Target, a DUF86 domain-containing protein from Cellulomonas (possibly one domain of it): MTRTPVHHVEDALEHLGVVRSHLDHVPTQAGLALDAVCMRLSAAIESIGRLPGPMRDAVCSGKWDRARGLRNRLVHGYESVEPAEVLRALERELDPLERGLHDAATPS

Starting antibody Fv, numbered sequentially along each chain: VH: QVQLRESGPGLVKPSQTLSLTCTVSGDSITTPGRSWNWIRQRPGRGLEWIGYIAYSGRTRYNPSLRSRIAISLETAKNQLSLRLSSVSAADTAIYYCARGVSYRSPYPFYFYFDFWGQGTLVTVSS VL: DIQMTQSPSSLSASVGDRVTITCRASHNVRNRLNWYQQKPGKAPKLLIYAASNLQSGVPSRFSGSGSRTDFTLTISSLQPEDFAAYYCQQSFYYSWTFGQGTRLEIK

The two are predicted to dock like this:
Amino acid sequence: MTRTPVHHVEDALEHLGVVRSHLDHVPTQAGLALDAVCMRLSAAIESIGRLPGPMRDAVCSGKWDRARGLRNRLVHGYESVEPAEVLRALERELDPLERGLHDAATPS
Amino acid sequence: QVQLRESGPGLVKPSQTLSLTCTVSGDSITTPGRSWNWIRQRPGRGLEWIGYIAYSGRTRYNPSLRSRIAISLETAKNQLSLRLSSVSAADTAIYYCARGVSYRSPYPFYFYFDFWGQGTLVTVSS
Amino acid sequence: DIQMTQSPSSLSASVGDRVTITCRASHNVRNRLNWYQQKPGKAPKLLIYAASNLQSGVPSRFSGSGSRTDFTLTISSLQPEDFAAYYCQQSFYYSWTFGQGTRLEIK
Repeated sequence: MTRTPVHHVEDALEHLGVVRSHLDHVPTQAGLALDAVCMRLSAAIESIGRLPGPMRDAVCSGKWDRARGLRNRLVHGYESVEPAEVLRALERELDPLERGLHDAATPS
Repeated sequence: QVQLRESGPGLVKPSQTLSLTCTVSGDSITTPGRSWNWIRQRPGRGLEWIGYIAYSGRTRYNPSLRSRIAISLETAKNQLSLRLSSVSAADTAIYYCARGVSYRSPYPFYFYFDFWGQGTLVTVSS
Repeated sequence: DIQMTQSPSSLSASVGDRVTITCRASHNVRNRLNWYQQKPGKAPKLLIYAASNLQSGVPSRFSGSGSRTDFTLTISSLQPEDFAAYYCQQSFYYSWTFGQGTRLEIK
């Protein structure tokens, strides 16, 4: 059975829940915690990328190209990614992204 | 033993700011892995999560109340506080503080409130 | 917002009875479902976390089961001290929400 859009939303929310937990409760500037955040963030963006285009764009508030670009850098060029850039992006975008996913999971 | 105790005025006039303090003993509010939460119980209603503050000072607020909430830490006193602005009779409730625990190793994360204060009744009335 | 609906809203039972309380989430919350007991005039107390894990110090007559949207709290042999309100709470979707509560009265 092909996974439905709601399943992809739920998978993204699971990964972002781990991201939020690390950001709020673990010193994230060092090593393993940052790696965990980056791994989970890339997995969340990949799940979002599996959504139908209109839904994906609504979840990302029109910023899908930026999210995809970040995921590509995390997967293919991780050693060149500045930790501070990732943390700043999350400060701005984590809450809107989770809200968009929450709205996409809500039945109409 | 971890213990939490709420304190503050029991009566607040409409349009004023409700201010509460939670004193924590048996644990440090600066220990990673925990969050410090406010939860309320309005008459005839169930429990409602207000928000939390983590050891780092990062806050998360219930979106329905976000514009009126400020939660802060007073680390020297091992206390957290709640300020709720522009109150009305609808804000009459028992207010609880609670420790939130997040399990993350190796996965998945879990979140629950394992220790609660006794609660303090705040009545909003002229 | 995630709606958490408990059934029944109240019930009466006798000491020794097996009691079940259900909680239904409007969305899949996976296993992120907690149960709390609140005795009259007291703060809530955690019973079960992550659907089925019994909190330390909670009697083994309490158990939880379920996943996704449908969850059950069971008391296998009701005791007089179990007179209380019971609340489920989901922690998958931020902002966390509670069920409306179930009042358990002992006959």

The site was mostly helical, taking in target residues between Val9 and His25, Arg40 and a stretch from Asp95 to Ala105, plus Val26 and Pro27 in a loop. All structures and outcomes described here were computed, and none was measured.

The first step was light-chain H27F, in CDR-L1. His27 had hydrogen-bonded to the backbone of target Ala105 and rested against Ala105, Thr106 and Pro107. The change was predicted to boost binding and was kept. Phe27 lay against target Glu10, Leu13, His102 and Ala105, suggesting that a nonpolar ring covering this helical patch was worth more than the hydrogen bond.

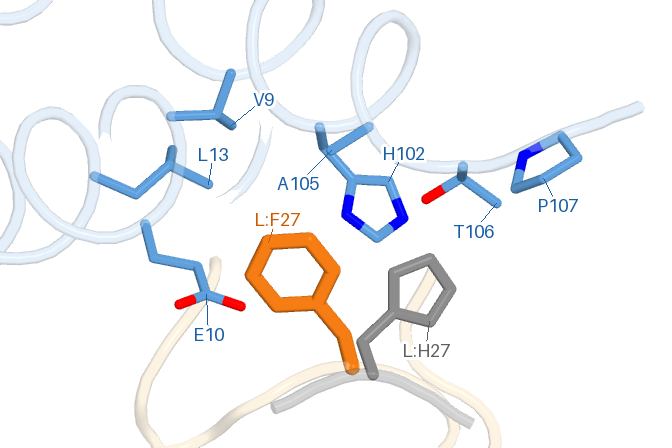
Light-chain H27F near target Glu10, Leu13, His102 and Ala105, with the old side chain gray, the new one orange and target residues blue. Here and below, any dashes link polar atoms that lie close in one sampled model; the text counts only contacts that most of the models share.

The next step paired heavy-chain S35N with light-chain Y94L. Ser35 had grazed target His25, and Tyr94 had leaned on target Arg20. Computed binding went up, and both changes were carried forward. Asn35 packed against His25 and hydrogen-bonded to it, while Leu94 scarcely reached Arg20. The longer amide may have helped, though neither change was tested alone.

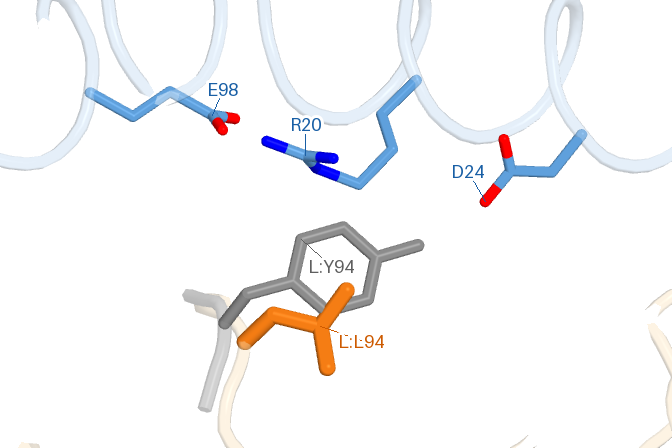
Light-chain Y94L beside target Arg20, Asp24 and Glu98.

Light-chain R30V replaced an arginine that formed salt bridges with target Asp11 and Glu14. Computed binding fell sharply against the best design so far. The variant could not be placed reliably, probably because a short, neutral valine cannot pair with these acids.

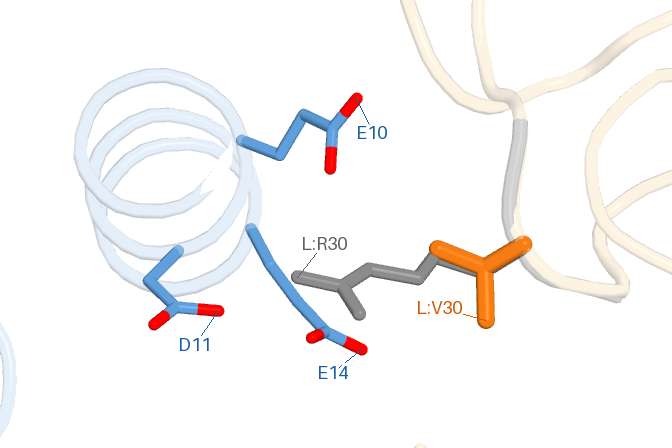
Light-chain R30V, overlaid on the earlier pose, with target Glu10, Asp11 and Glu14.

Light-chain F27H and L94Y together restored two starting residues. Phe27 had covered target Glu10, Leu13 and Ala105, whereas Leu94 only brushed Arg20. The pair was predicted to diminish binding greatly. His27 touched Ala105 and hydrogen-bonded to target Thr106 but left Glu10 and Leu13, and Tyr94 found no stable partner. This agreed with the first step, although either change could have contributed.

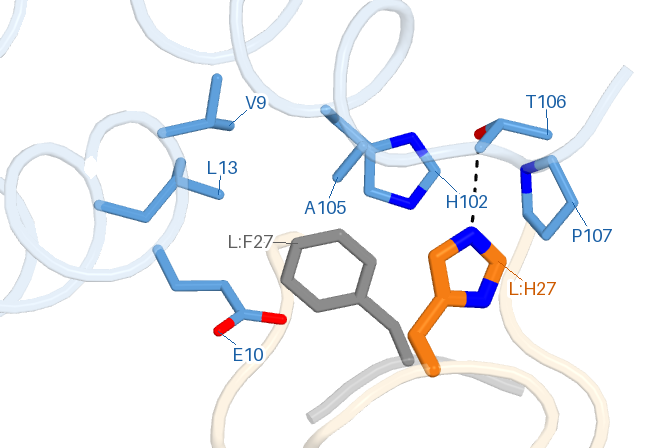
Light-chain F27H with target Glu10, Leu13, Ala105 and Thr106.

Light-chain F92Y added a hydroxyl to a CDR-L3 ring that sat against target Leu13 and Glu14. Computed binding went down steeply. Tyr92 made hydrogen bonds at Glu10 and Glu14 but lost Leu13, so accommodating the polar group may have drawn the ring away from a more valuable hydrophobic contact.

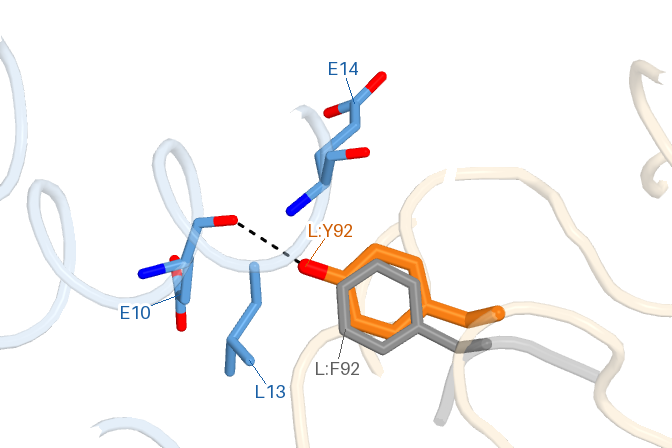
Light-chain F92Y with target Glu10, Leu13 and Glu14.

Heavy-chain R34F changed a CDR-H1 residue that made only glancing contact with target His25. A large drop in computed binding followed. No dependable pose emerged, and the arginine's slight contact did not explain why.

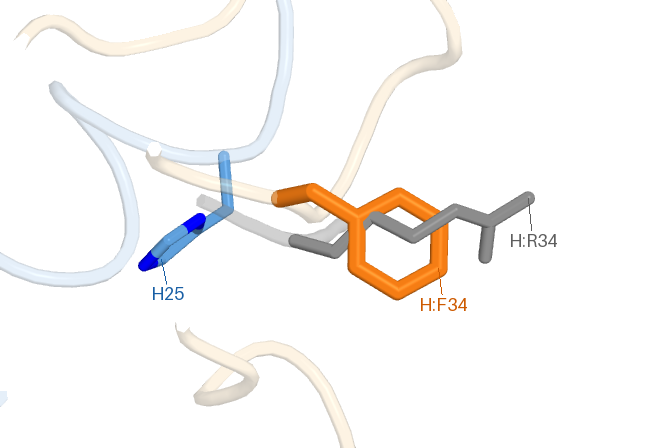
Heavy-chain R34F near target His25.

Heavy-chain R60E was then combined with light-chain F27H. Arg60 had formed a salt bridge with target Asp24 while lying near the like-charged Arg20, and Phe27 had covered Glu10, Leu13 and Ala105. This step was predicted to diminish binding severely. The antibody's position became uncertain. Glutamate could repel Asp24, but that effect could not be separated from the loss of the phenylalanine.

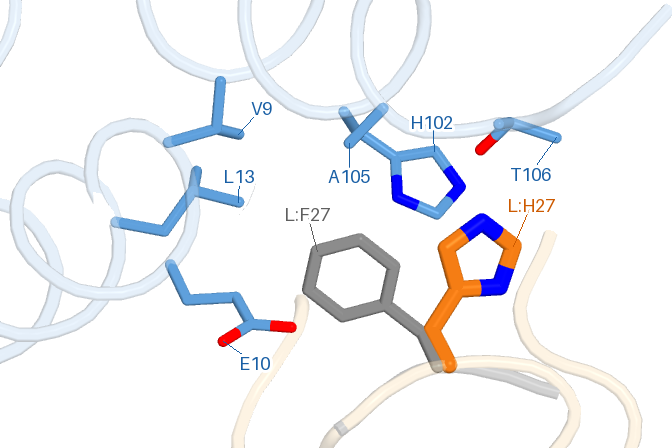
Light-chain F27H, overlaid on the earlier pose, with target Glu10, Leu13 and Ala105.

Light-chain R32F exchanged an arginine that lay along target Glu14 and formed a salt bridge with it. Computed binding dropped far below the best design so far. No reliable complex was obtained. As at light-chain position 30, the acidic patch appeared to need a positive partner, which a ring could not supply.

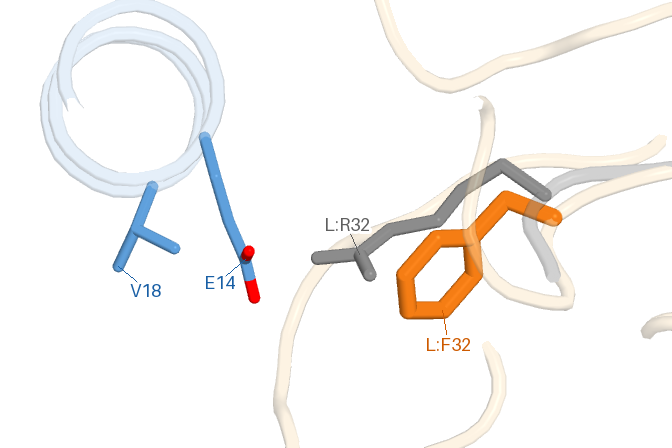
Light-chain R32F with target Glu14 and Val18.

Heavy-chain G33N and F109Y came together. Gly33 had shared a backbone-to-backbone hydrogen bond with target His25, and Phe109, in CDR-H3, had rested on Val18. The combination was predicted to diminish binding markedly. Asn33 still bonded to His25, but no longer backbone to backbone, and Tyr109 touched Val18 and Ser21. Heavy-chain Pro108 lost its backbone hydrogen bond to target Ser21. Either loop might have been disturbed.

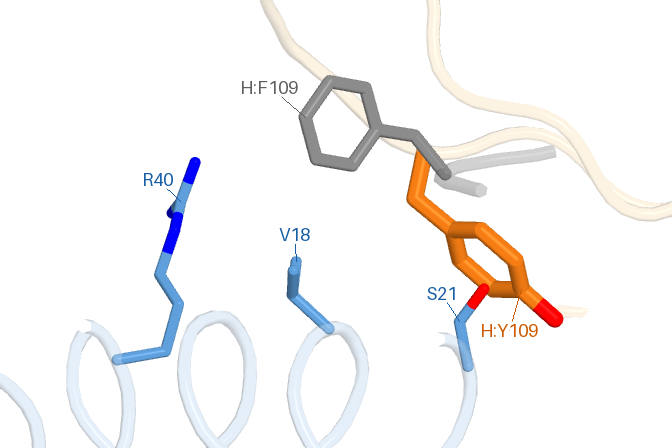
Heavy-chain F109Y with target Val18, Ser21 and Arg40.

Heavy-chain F111Y altered a CDR-H3 ring that packed against target His25. Computed binding went down by a wide margin. Tyr111 contacted Ser21 instead, and heavy-chain Pro108 lost its hold on target Ser21 and His22. The hydroxyl probably fitted poorly here and displaced the loop.

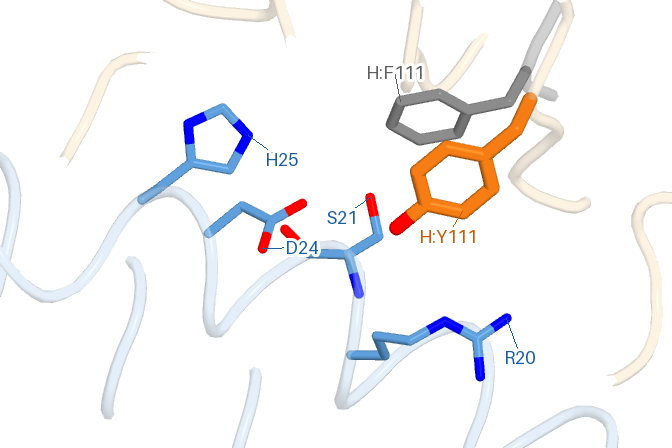
Heavy-chain F111Y with target Ser21, Asp24 and His25.

Heavy-chain G33R and Y52S replaced the glycine bonded to the target His25 backbone and a CDR-H2 tyrosine that hydrogen-bonded to Asp24. Together they were predicted to diminish binding heavily. The model found no convincing placement. Arginine may have crowded the backbone contact, and serine may have been too short to reach Asp24.

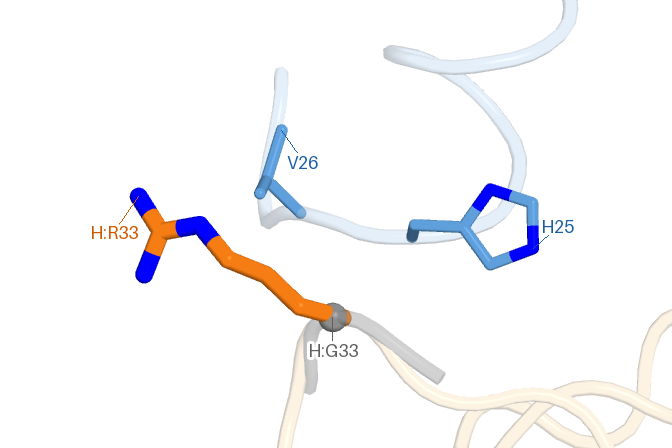
Heavy-chain G33R, overlaid on the earlier pose, with target His25 and Val26.

Heavy-chain R60K kept the positive charge of the arginine paired with target Asp24. Computed binding went down. Lys60 lay against target Arg20 and formed its salt bridge with Asp95 instead, while heavy-chain Arg58 stopped packing on Asp24. Charge alone seemed insufficient, perhaps because arginine's longer reach and broader tip suited Asp24 better.

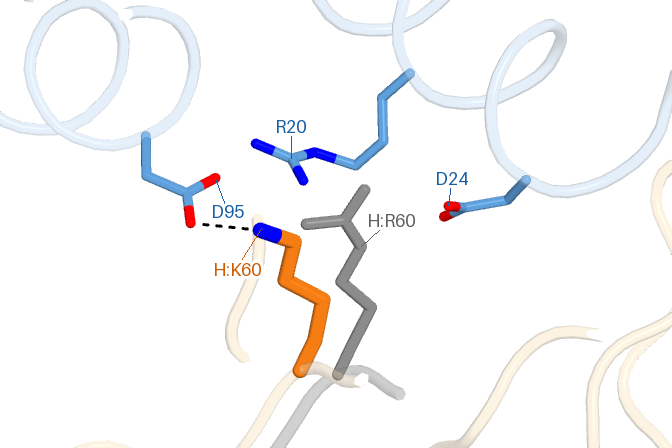
Heavy-chain R60K with target Arg20, Asp24 and Asp95.

Heavy-chain Y52N accompanied light-chain L94Y. Tyr52 had hydrogen-bonded to target Asp24, and Leu94 had been at the edge of Arg20. The result was a steep fall in computed binding. The pose was unresolved. Asparagine can donate a hydrogen bond but may have lacked the reach, and a cost from Tyr94 could not be excluded.

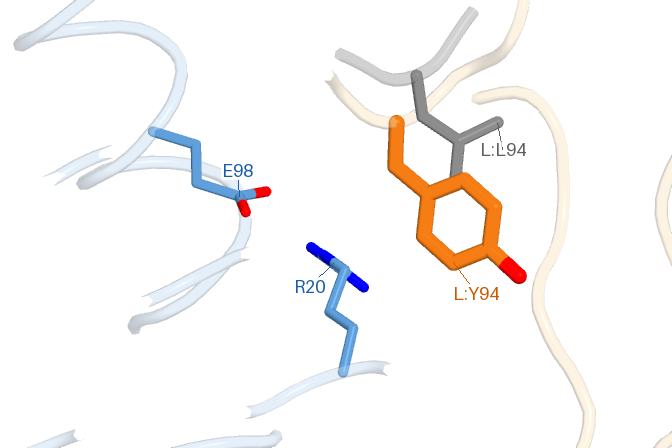
Light-chain L94Y with target Arg20 and Glu98.

Heavy-chain Y52W and A54G changed both the tyrosine bonded to target Asp24 and an alanine that just grazed it. This pair was predicted to diminish binding substantially. It gave no trustworthy pose. Tryptophan, like serine and asparagine, could not put a hydroxyl where tyrosine had, although glycine might also have loosened CDR-H2.

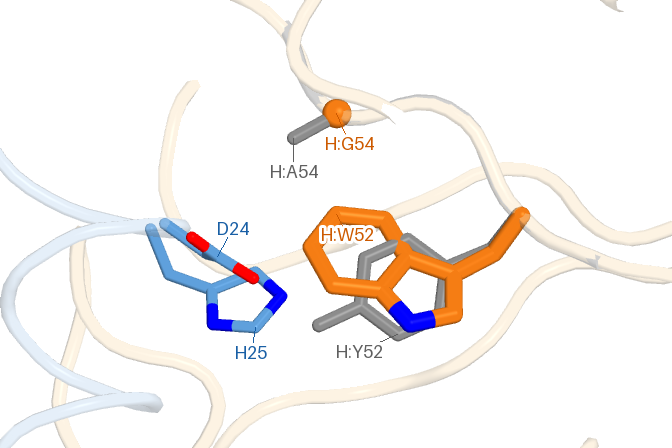
Heavy-chain Y52W and A54G, overlaid on the earlier pose, with target Asp24 and His25.

Heavy-chain G33D was tried with light-chain F27L. Gly33 had bonded to the target His25 backbone, and Phe27 had spanned Glu10, Leu13 and Ala105. Computed binding plunged. With no reliable pose, the cause stayed open: aspartate added bulk and charge near target Asp24, while leucine offered less surface than the ring.

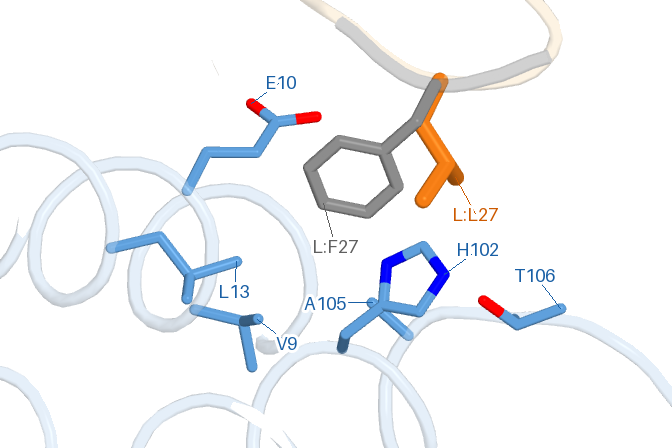
Light-chain F27L, overlaid on the earlier pose, with target Glu10, Leu13 and Ala105.

Heavy-chain R58K was paired with light-chain L94G. Arg58 had both packed against target Asp24 and formed a salt bridge with it, while Leu94 hardly met Arg20. The step was predicted to diminish binding strongly. Lys58 touched Leu23 and Asp24 without the salt bridge, and Gly94 grazed target Glu98. The antibody shifted, breaking the hydrogen bonds from heavy-chain Gly33 and Asn35 to target His25. Weaker anchoring at Asp24 or a more flexible CDR-L3 could have been responsible.

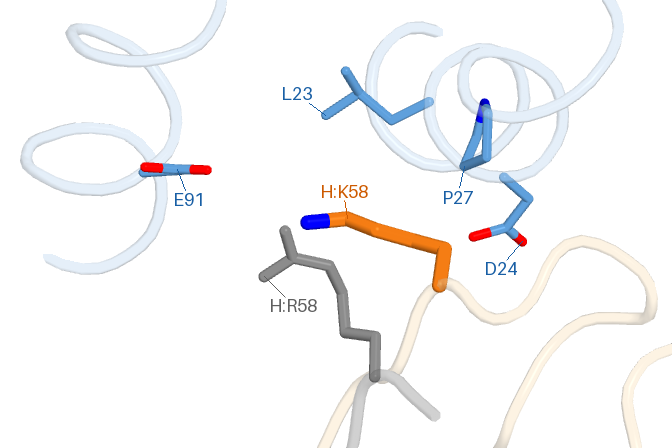
Heavy-chain R58K with target Leu23, Asp24 and Pro27.

Heavy-chain G33N was also tested alone, replacing the glycine bonded to the target His25 backbone. Computed binding went down sharply. Asn33 hydrogen-bonded to His25, but the backbone pairing disappeared, as did the contacts between heavy-chain Asn35 and His25. This change was therefore enough for a large loss without F109Y. Together with the arginine and aspartate variants, it suggested that the close approach depended on glycine's small size or backbone freedom.

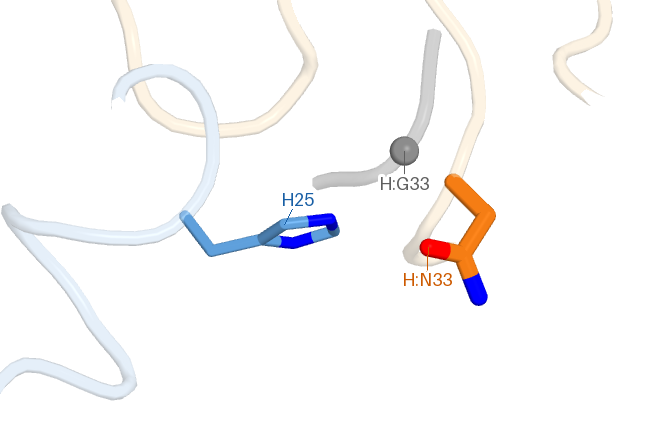
Heavy-chain G33N beside target His25.

The best design overall came from the second step and carried light-chain H27F and Y94L with heavy-chain S35N. Its interface was modelled with confidence, and its computed binding was far above that of the start.

Final design: VH: QVQLRESGPGLVKPSQTLSLTCTVSGDSITTPGRNWNWIRQRPGRGLEWIGYIAYSGRTRYNPSLRSRIAISLETAKNQLSLRLSSVSAADTAIYYCARGVSYRSPYPFYFYFDFWGQGTLVTVSS VL: DIQMTQSPSSLSASVGDRVTITCRASFNVRNRLNWYQQKPGKAPKLLIYAASNLQSGVPSRFSGSGSRTDFTLTISSLQPEDFAAYYCQQSFYLSWTFGQGTRLEIK

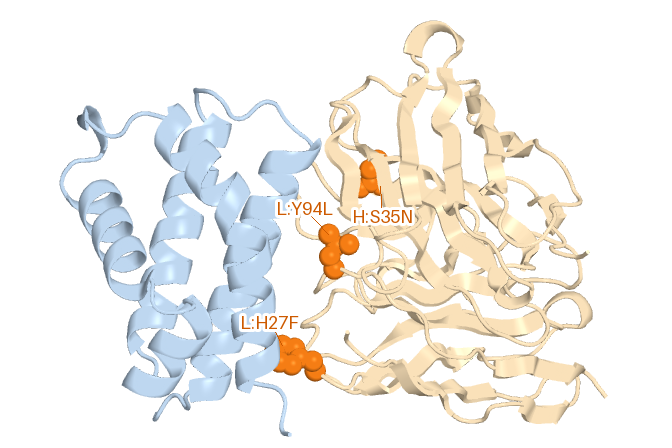
The whole final complex, with the target pale blue, the binder pale orange and side chains that differ from the start as orange spheres.

On the light-chain side, the predictions favored phenylalanines at positions 27 and 92 around target Leu13, with Tyr93 alongside, and arginines at 30 and 32 facing the acidic patch of target Asp11 and Glu14. Leucine at 94 was retained, but its contribution was never isolated.

On the heavy-chain side, they favored Gly33, Asn35 and Phe111 around target His25, and the Tyr52 hydroxyl with Arg58 and Arg60 around target Asp24. Pro108 and Phe109 covered target Ser21, His22 and Val18. The evidence for positions 35, 52, 58 and 109 came only from paired changes.

The predictions argued against removing the light-chain positive charges, substituting lysine for heavy-chain Arg60, placing phenylalanine at heavy-chain 34, or giving heavy-chain 33 a side chain. They also disfavored adding hydroxyls to light-chain Phe92 and heavy-chain Phe111, where new contacts did not make up for lost packing.